Target, a DUF2218 domain-containing protein from Alphaproteobacteria: MGSTISKHVSEAIVRTEKAGRYLQQLSKHFGHKVPVQGDERQCHIGFPMGACTLEAEPGSNTLTLRLTAATAKDVGRLEEIVGGHLVRFAFREDLRVDWNSIGKA

Starting antibody, heavy chain (HC) then light chain (LC), each numbered straight through: VH: EVQLVESGGGLVQPGGSLRLSCAASGFTIDYDPMHWVRQAPGKGLEWVASISEDGENTYYADSVKGRFTISADTSKNTAYLQMNSLRAEDTAVYYCAREEDFYFAYWGQGTLVTVSS VL: DIQMTQSPSSLSASVGDRVTITCRASQRVSRYFGLAWYQQKPGKAPKLLIYSADYLNSGVPSRFSGSRSGTDFTLTISSLQPEDFATYYCQQANSNPSFTFGQGTKVEIK

Modelled complex:
Amino acid sequence: MGSTISKHVSEAIVRTEKAGRYLQQLSKHFGHKVPVQGDERQCHIGFPMGACTLEAEPGSNTLTLRLTAATAKDVGRLEEIVGGHLVRFAFREDLRVDWNSIGKA
Amino acid sequence: EVQLVESGGGLVQPGGSLRLSCAASGFTIDYDPMHWVRQAPGKGLEWVASISEDGENTYYADSVKGRFTISADTSKNTAYLQMNSLRAEDTAVYYCAREEDFYFAYWGQGTLVTVSS
Amino acid sequence: DIQMTQSPSSLSASVGDRVTITCRASQRVSRYFGLAWYQQKPGKAPKLLIYSADYLNSGVPSRFSGSRSGTDFTLTISSLQPEDFATYYCQQANSNPSFTFGQGTKVEIK
Repeated sequence: MGSTISKHVSEAIVRTEKAGRYLQQLSKHFGHKVPVQGDERQCHIGFPMGACTLEAEPGSNTLTLRLTAATAKDVGRLEEIVGGHLVRFAFREDLRVDWNSIGKA
Repeated sequence: EVQLVESGGGLVQPGGSLRLSCAASGFTIDYDPMHWVRQAPGKGLEWVASISEDGENTYYADSVKGRFTISADTSKNTAYLQMNSLRAEDTAVYYCAREEDFYFAYWGQGTLVTVSS
Repeated sequence: DIQMTQSPSSLSASVGDRVTITCRASQRVSRYFGLAWYQQKPGKAPKLLIYSADYLNSGVPSRFSGSRSGTDFTLTISSLQPEDFATYYCQQANSNPSFTFGQGTKVEIK
């Protein structure tokens, strides 16, 4: 059995004092639907079309979101899902999630 | 099978109150956000209200803010729309809908609310 | 809030025609902007056809497709069938948890 090769990567780095809280909210939200593994500092979310990693380093006030998928279309869908839910959870902060393509495999 | 069944519609006078219910089956309502969307006779669709899956956050269209309250009771697997200070322009079929990642994948069949003297 | 301007408001077409309906957002949003297309027949609830601009919902015939160019979104029916005579709505969500529908496009038999 071969492995899936992800060709597209997108990353967002969001500054917020609530990075750990948002990581946990995202993890809990998606854990009802898809495999989620990790802890309050980092987690991995396995979507049908790709994957997301979340990192919330204590004291850094930074939530790092990294998406991988086989196509640009699927990365775009994951940006919509993950970014949209983050912004919704963060309604009191008026957060912006700026996605940057950082490579192809 | 996912099903949503609305109830509680009817005829009410302006200024009156009505509570709509949306009974869910085939999923638990704390899984995804729940919404109310209405459609006035012969008109288009208008989003009215939503409640987050954990019940902590509620959101309203400007046209109903301050008059309508969405809520959920997970023990009964039911969402509600409390409508107060009803106006003629609130006359519509009210649908409840289950959101899947910002899109309304599941809809009830609707309940008619008529606000008339 | 983002306004969604849908055009045309109505159209008449024959079975077999290619039909195109356009929805324009009032402002540009980032990649997490979502758009869906719904079909509604008289007396029935809307039915999700397309989500995320161009993903076909399960069970929807392949003659339906969606596309995006900037703030313009298009629903295309490649060969209109008798069961496709209905009203079509676009819908978006953005960073504020509000939802906006287009005004609707009624597709009638010619």

Structures and binding outcomes alike are computed from modeled complexes of target and antibody; none is measured.

## Variant 1: HC F102Y, LC Y51W, LC S95R

Residues named without HC or LC belong to the target. HC Phe102, in CDR-H3, packs against Gly84, His85 and Arg88. LC Tyr51, in the framework, lies on Arg77, and LC Ser95, in CDR-L3, only grazes Val87. All three are swapped.

The variant scores below the current lead, here the starting design, which stays in place. HC Tyr102 keeps its packing and adds hydrogen bonds to the backbone of Glu80, Ile81 and His85, and LC Arg95 packs on Val87. LC Trp51, however, loses Arg77, and HC Tyr103 loses its hydrogen bond to Glu80. These losses may outweigh the gains, though no single swap can be blamed.

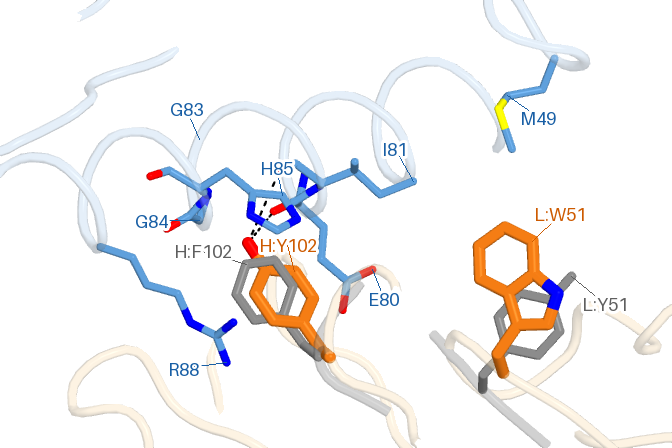
HC F102Y and LC Y51W near the target's Met49, Glu80, Ile81, His85 and Arg88, with old side chains gray, new ones orange and target residues blue. Each close-up shows one of several predicted models, with close polar atoms joined by dashes; only those that persist from model to model count as bonds in the text.

## Variant 2: HC Y31T, HC F102Y

HC Tyr31, in CDR-H1, packs on His32. It becomes threonine, while HC Phe102 again becomes tyrosine.

This pair is expected to hurt binding, so the lead is unchanged. HC Tyr102 once more gains hydrogen bonds to the target's backbone, but the smaller HC Thr31 makes only slight contact with Lys33. HC Asp101 also loses its salt bridge with Lys33, a lost charge pair that may explain part of the drop.

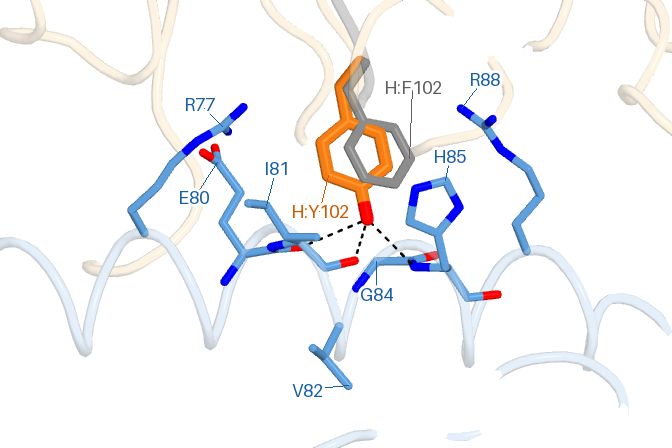
HC F102Y near the target's Glu80, Ile81, Gly84, His85 and Arg88.

## Variant 3: HC D32G, LC Y32I, LC S52R

HC Asp32, in CDR-H1, forms a salt bridge with Lys33. LC Tyr32, in CDR-L1, packs on Glu79, Glu80, Gly83 and Gly84. LC Ser52, in CDR-L2, hydrogen-bonds to Arg77 and Glu80.

Swapping all three scores below the current lead, which is kept. The modeled pose shifts. HC Gly32 and LC Ile32 have no lasting contact with the target, and LC Arg52 packs on Arg77 without the old hydrogen bonds. Glycine has no charge to offer Lys33, one plausible cost among several.

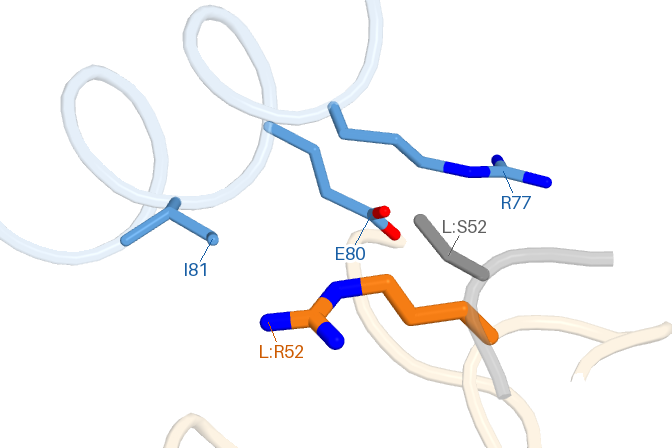
LC S52R near the target's Arg77, Glu80 and Ile81.

## Variant 4: LC Y32V, LC S52G, LC Y55S

Two of these positions are familiar. The third, LC Tyr55 in CDR-L2, packs on Lys73 and Arg77 and hydrogen-bonds to Asp74 and the backbone of Lys73.

The variant scores about level with the current lead, which is not replaced. All three smaller side chains give up most of their contacts, and the salt bridges from HC Asp101 to Lys33 and LC Asp54 to Lys73 disappear. LC Phe33 gains packing on Glu80, but the contacts do not explain why so much loss costs so little.

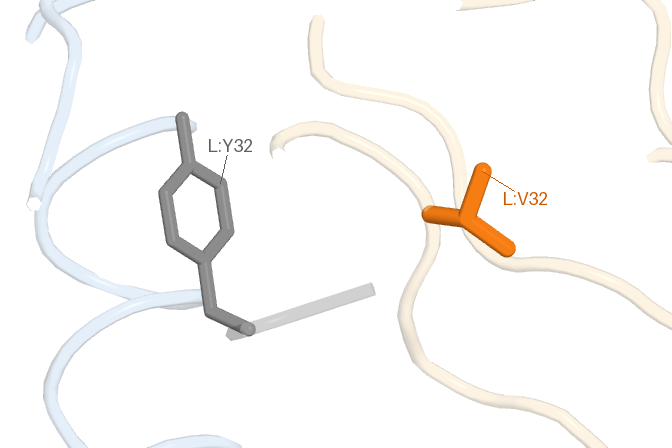
LC Y32V, with the old binder laid onto the new pose; no target residue is close enough to be drawn.

## Variant 5: HC D101E, HC Y103N, LC Y55D

HC Asp101, in CDR-H3, pairs with Lys33, packs on Ile81 and hydrogen-bonds to His85. Nearby HC Tyr103 packs on Arg77 and Glu80. Both are swapped, along with LC Tyr55.

Binding is expected to be worse, and the lead stands. HC Glu101 keeps the salt bridge and the hydrogen bond but leaves Ile81, while LC Asp55 forms a new salt bridge with Lys73. HC Asn103 touches nothing for long, probably because it is too small to replace the tyrosine ring.

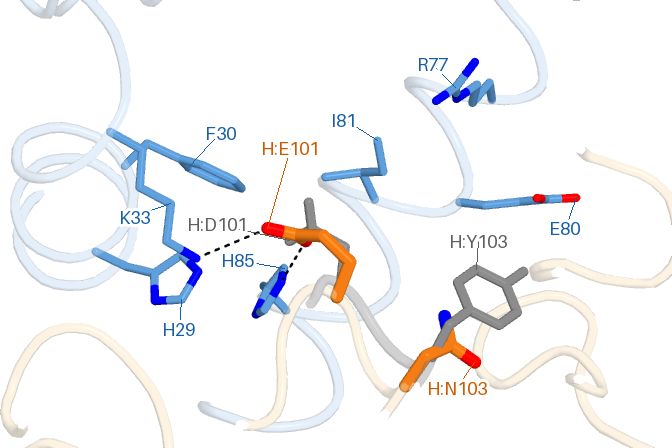
HC D101E and HC Y103N near the target's Lys33, Arg77, Glu80, Ile81 and His85.

## Variant 6: HC N57V, LC Y51W

HC Asn57, in CDR-H2, only brushes Phe91. It becomes valine, and LC Tyr51, which packs on Arg77, becomes tryptophan.

The result is no clear change, so the current lead is retained. HC Val57 now packs on Phe91, a greasy match, while LC Trp51 gives up Arg77 for slight contact with Met49 and Ile81. The gain and the loss may cancel.

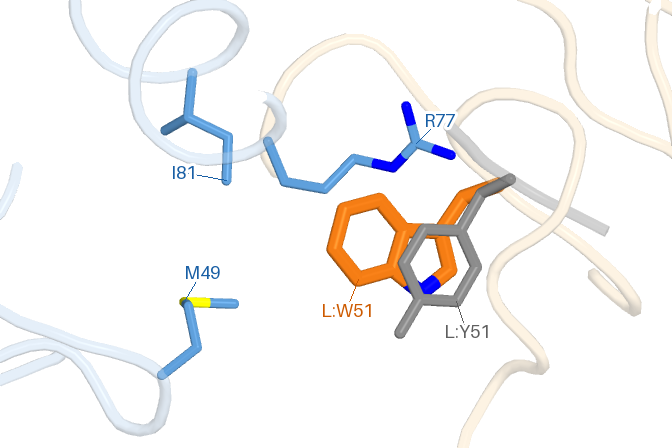
LC Y51W near the target's Met49, Arg77 and Ile81.

## Variant 7: HC Y31W, HC E99N, LC F33N

HC Tyr31 packs on His32, HC Glu99 in CDR-H3 forms a salt bridge with Arg88, and LC Phe33 in CDR-L1 lightly touches Glu80.

Together these swaps score below the current lead, which remains. HC Trp31 still packs on His32 and adds a backbone hydrogen bond to His29. HC Asn99 and LC Asn33 hold no stable contact. HC Glu53 picks up a salt bridge with Arg88, but losing the charge at HC 99 may still be costly.

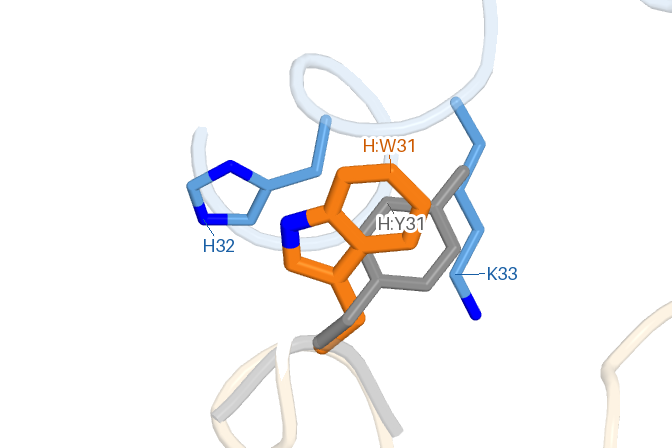
HC Y31W near the target's His32 and Lys33.

## Variant 8: HC Y31E, LC D54S, LC S95K

HC Tyr31 packs on His32. LC Asp54, in CDR-L2, forms a salt bridge with Lys73, and LC Ser95 grazes Val87.

This combination is expected to help: it scores above the current lead and replaces it, so all three swaps are carried forward. HC Glu31 still packs on His32, and LC Ser54 lets go of Lys73. LC Lys95 packs on Val87 and forms a salt bridge with Asp94, a pairing of opposite charges that may contribute. LC Tyr32 also gains hydrogen bonds to Trp99 and the backbone of Val97. No swap is isolated, and HC Asp101 loses its salt bridge with Lys33.

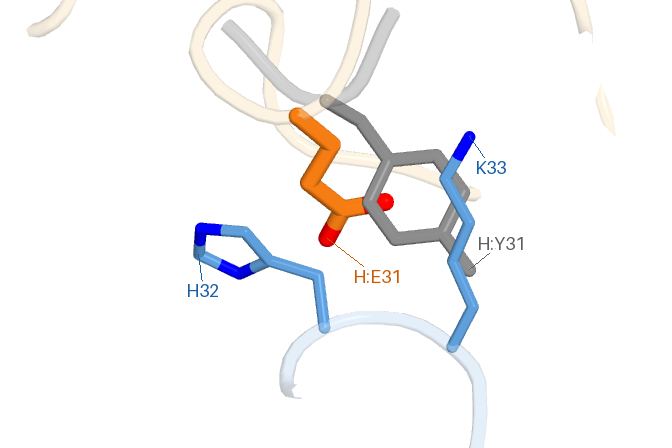
HC Y31E near the target's His32 and Lys33.

## Variant 9: HC F102L, LC P97I

In the new lead, HC Phe102 packs on Gly84, His85 and Arg88, and LC Pro97, in CDR-L3, packs on Arg88.

Swapping both scores far below the current lead, which stays. HC Leu102 keeps only Arg88, and LC Ile97 has no settled partner. HC Asn57 and HC Tyr59 gain contacts with Arg92 and Phe91, evidently without compensating. Leucine lacks the flat aromatic ring of phenylalanine, which may matter here.

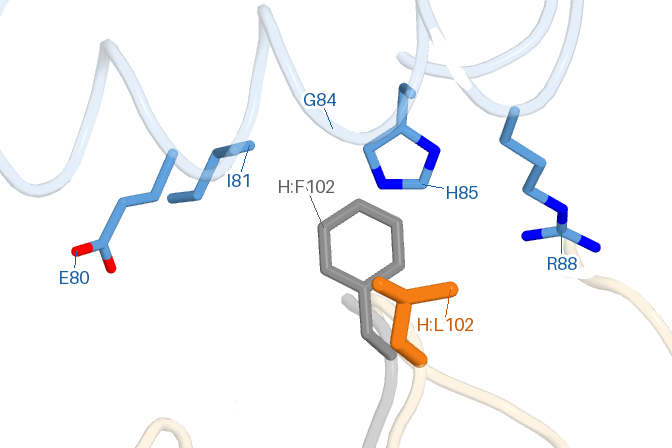
HC F102L near the target's Glu80, Ile81, Gly84, His85 and Arg88.

## Variant 10: HC E53D, LC F33L, LC Y55L

HC Glu53, in CDR-H2, hydrogen-bonds to His29. LC Phe33 now packs on Gly84 and Val87, and LC Tyr55 on Lys73 and Arg77.

The trio is expected to hurt, leaving the lead as it was. HC Asp53 keeps its hydrogen bond and LC Leu55 its packing, but LC Leu33 loses Val87, perhaps for want of an aromatic ring. LC Tyr32 also loses its hydrogen bonds to Trp99 and the backbone of Val97.

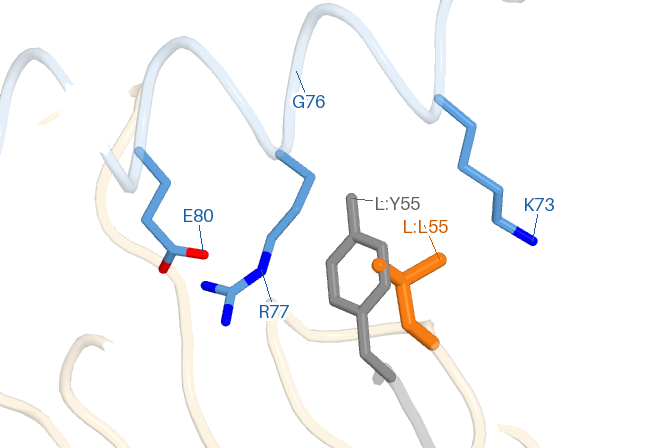
LC Y55L near the target's Lys73, Gly76, Arg77 and Glu80.

## Variant 11: LC Y32W, LC Y55G, LC P97F

LC Tyr32 packs on Glu79, Glu80, Gly83, Gly84 and Val87, besides its two hydrogen bonds. LC Tyr55 and LC Pro97 are swapped with it.

The score falls below the current lead, which holds. LC Trp32 still packs widely, now reaching Val97 and Trp99, but without the hydrogen bonds. LC Phe97 stays on Arg88, while LC Gly55 reaches nothing. With no side chain there, the lost packing on Lys73 and Arg77 is a likely cost.

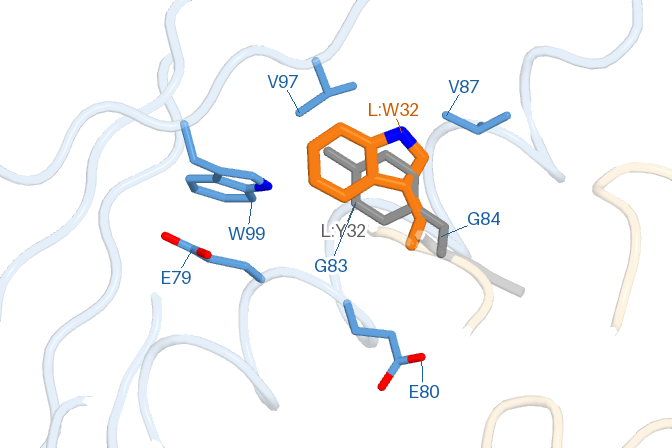
LC Y32W near the target's Glu79, Glu80, Val87, Val97 and Trp99.

## Variant 12: LC R31S, LC Y32F, LC Y51H

LC Arg31, in CDR-L1, forms a salt bridge with Glu79. Its neighbor LC Tyr32 and framework LC Tyr51 are swapped too.

This variant scores far below the current lead, so nothing is carried forward. LC Ser31 only skims Glu80, and LC His51 barely holds Arg77. LC Phe32 keeps Gly83, Gly84 and Trp99 but has no hydroxyl to restore the hydrogen bonds, which may be part of the loss.

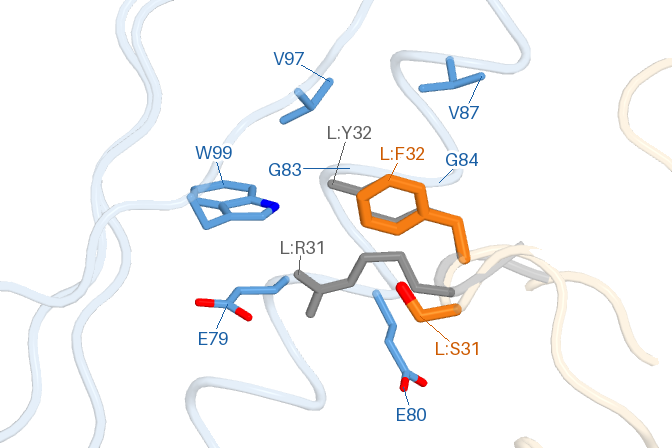
LC Y32F and LC R31S near the target's Glu79, Glu80, Gly84, Val97 and Trp99.

## Variant 13: LC R31H, LC Y51W, LC K95D

LC Arg31 pairs with Glu79, LC Tyr51 packs on Arg77, and LC Lys95 packs on Val87 and pairs with Asp94.

Predicted binding drops by a large margin, and the lead survives. LC His31 has only passing contact with Glu80, and LC Trp51 moves its packing to Ile81. LC Asp95 puts a negative charge where a positive one faced Asp94, a likely source of trouble.

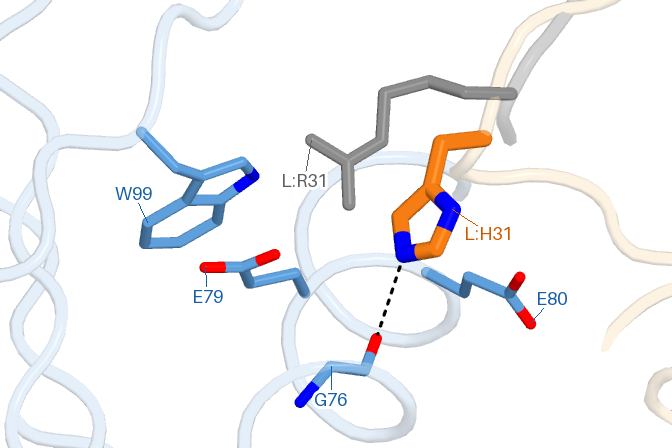
LC R31H near the target's Gly76, Glu79, Glu80 and Trp99.

## Variant 14: HC F102L, LC Y32D, LC K95S

All three positions hold substantial contacts in the lead: HC Phe102 on Gly84, His85 and Arg88, LC Tyr32 around Glu80 and Trp99, and LC Lys95 on Val87 and Asp94.

The variant scores far below the current lead, which is kept. The pose shifts, LC Asp32 and LC Ser95 lose the target, and HC Leu102 packs on Glu80, Gly84 and His85. An acidic residue replacing LC Tyr32, beside Glu79 and Glu80, is probably unfavorable.

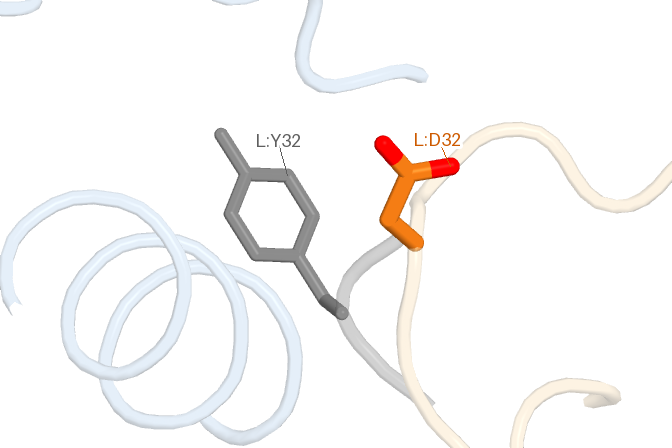
LC Y32D, with the old binder laid onto the new pose; no target residue is close enough to be drawn.

## Variant 15: HC D101A, LC Y55S

In this lead, HC Asp101 packs on Ile81 and hydrogen-bonds to His85, while LC Tyr55 packs on Lys73 and Arg77.

Trimming both is expected to hurt, and the lead does not change. HC Ala101 merely grazes Arg77 and His85, and LC Ser55 has no durable contact. Alanine cannot make the side-chain hydrogen bond to His85, a reasonable suspect.

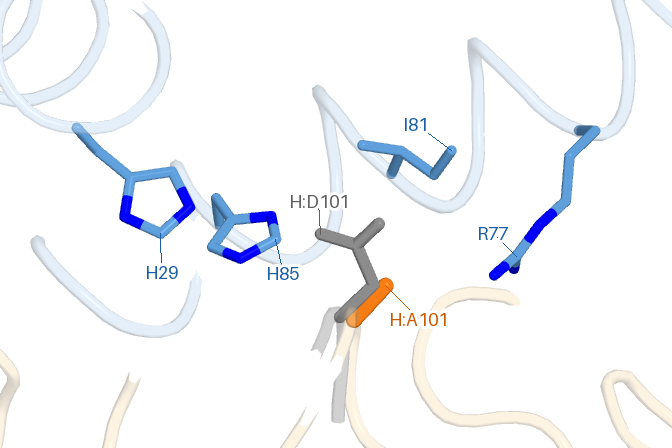
HC D101A near the target's His29, Arg77, Ile81 and His85.

## Variant 16: LC F33V, LC P97R

LC Phe33 packs on Gly84 and Val87, and LC Pro97 on Arg88.

The pair scores below the current lead, which stays. LC Val33 loses its packing. LC Arg97 still lies on Arg88 but brings a like charge close to it, and that repulsion may outweigh the contacts HC Tyr103 regains with Arg77 and Glu80.

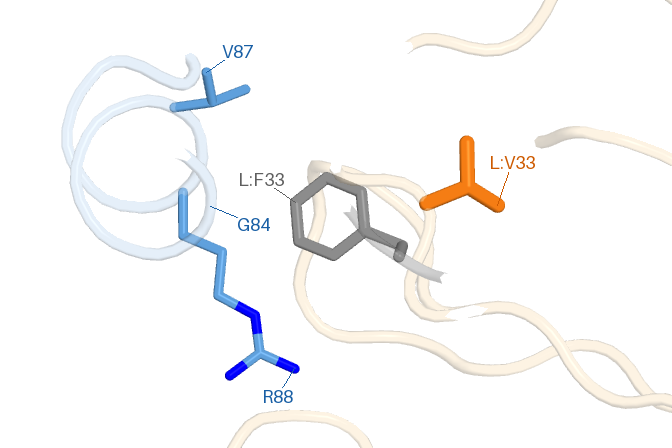
LC F33V near the target's Gly84, Val87 and Arg88.

## Variant 17: HC D101Y, LC S52Y

HC Asp101 packs on Ile81 and hydrogen-bonds to His85. LC Ser52 hydrogen-bonds to Glu80.

Two tyrosines here score below the current lead, so neither is kept. HC Tyr101 packs on Ile81 and His85 but loses the hydrogen bond. LC Tyr52 packs on Glu80 and bonds to its backbone. Bulk at HC 101 may be a poor trade for the lost polar contact.

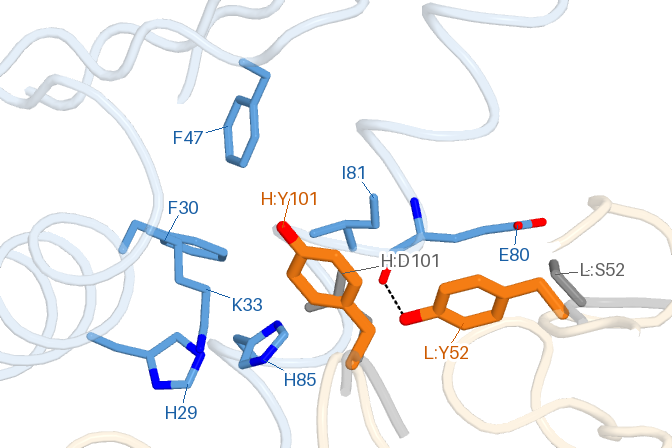
HC D101Y and LC S52Y near the target's Lys33, Glu80, Ile81 and His85.

## Variant 18: HC D101N, LC G34P

HC Asp101 has the same two contacts as before, and LC Gly34, in CDR-L1, has no steady one. They become asparagine and proline.

The variant scores above the current lead and takes its place, with both swaps carried forward. HC Asn101 keeps the packing on Ile81 and the hydrogen bond to His85. LC Pro34 still makes no lasting contact, and LC Tyr55 loses Lys73. Asparagine preserves the polar contact without a negative charge, which may help, but the contacts do not settle which swap matters.

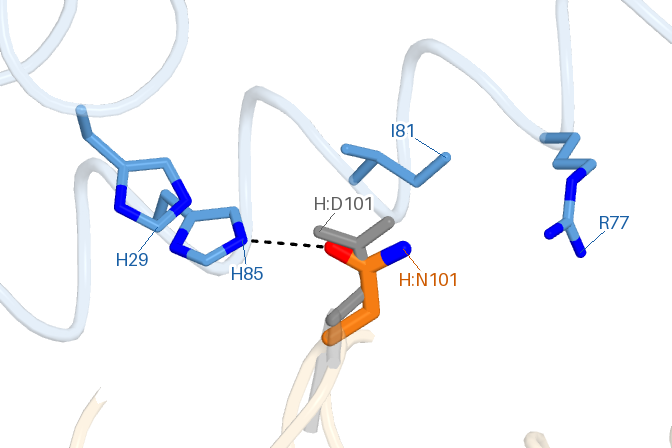
HC D101N near the target's His29, Arg77, Ile81 and His85.

## The best design

This last variant is the best overall and is predicted to bind far better than the start, with a confident modeled interface. It carries HC Y31E, HC D101N, LC G34P, LC D54S and LC S95K: VH: EVQLVESGGGLVQPGGSLRLSCAASGFTIDEDPMHWVRQAPGKGLEWVASISEDGENTYYADSVKGRFTISADTSKNTAYLQMNSLRAEDTAVYYCAREENFYFAYWGQGTLVTVSS VL: DIQMTQSPSSLSASVGDRVTITCRASQRVSRYFPLAWYQQKPGKAPKLLIYSASYLNSGVPSRFSGSRSGTDFTLTISSLQPEDFATYYCQQANKNPSFTFGQGTKVEIK

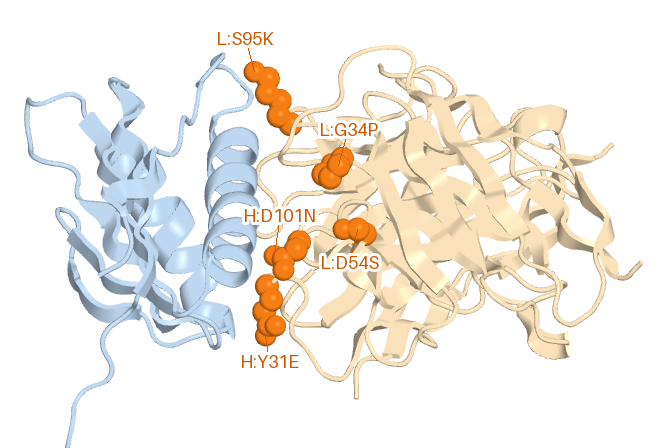
The whole final complex, with the target pale blue, the binder pale orange and the side chains that differ from the start as orange spheres.

## What this target wants from a binder

The predictions favor matching a surface of mixed charge. Acids suit the basic patches: HC Asp32 pairs with Lys33 and HC Glu99 with Arg88. Bases suit the acidic ones: LC Arg31 pairs with Glu79 and LC Lys95 with Asp94. Variants that remove these charges all score lower, though always alongside other swaps.

Aromatic rings carry the middle. HC 102 favors phenylalanine: tyrosine scores lower and leucine much lower, in every combination tried. LC 33 also appears to want phenylalanine, against Gly84 and Val87. LC 32 favors tyrosine in the improved lead, where it both packs and hydrogen-bonds, although valine there cost little in the starting design.

HC 101 wants a small polar side chain that reaches His85; asparagine fares best, while alanine, glutamate and tyrosine accompany losses. HC 31 does well as glutamate, and LC 97 is best left as proline on Arg88. LC 55 tolerates change in one early combination but not in later ones.

What to avoid is an acid at LC 95 near Asp94, extra positive charge at LC 97 near Arg88, and trimming the central aromatics. More contacts alone are no guide, since HC F102Y gains hydrogen bonds and still scores lower both times.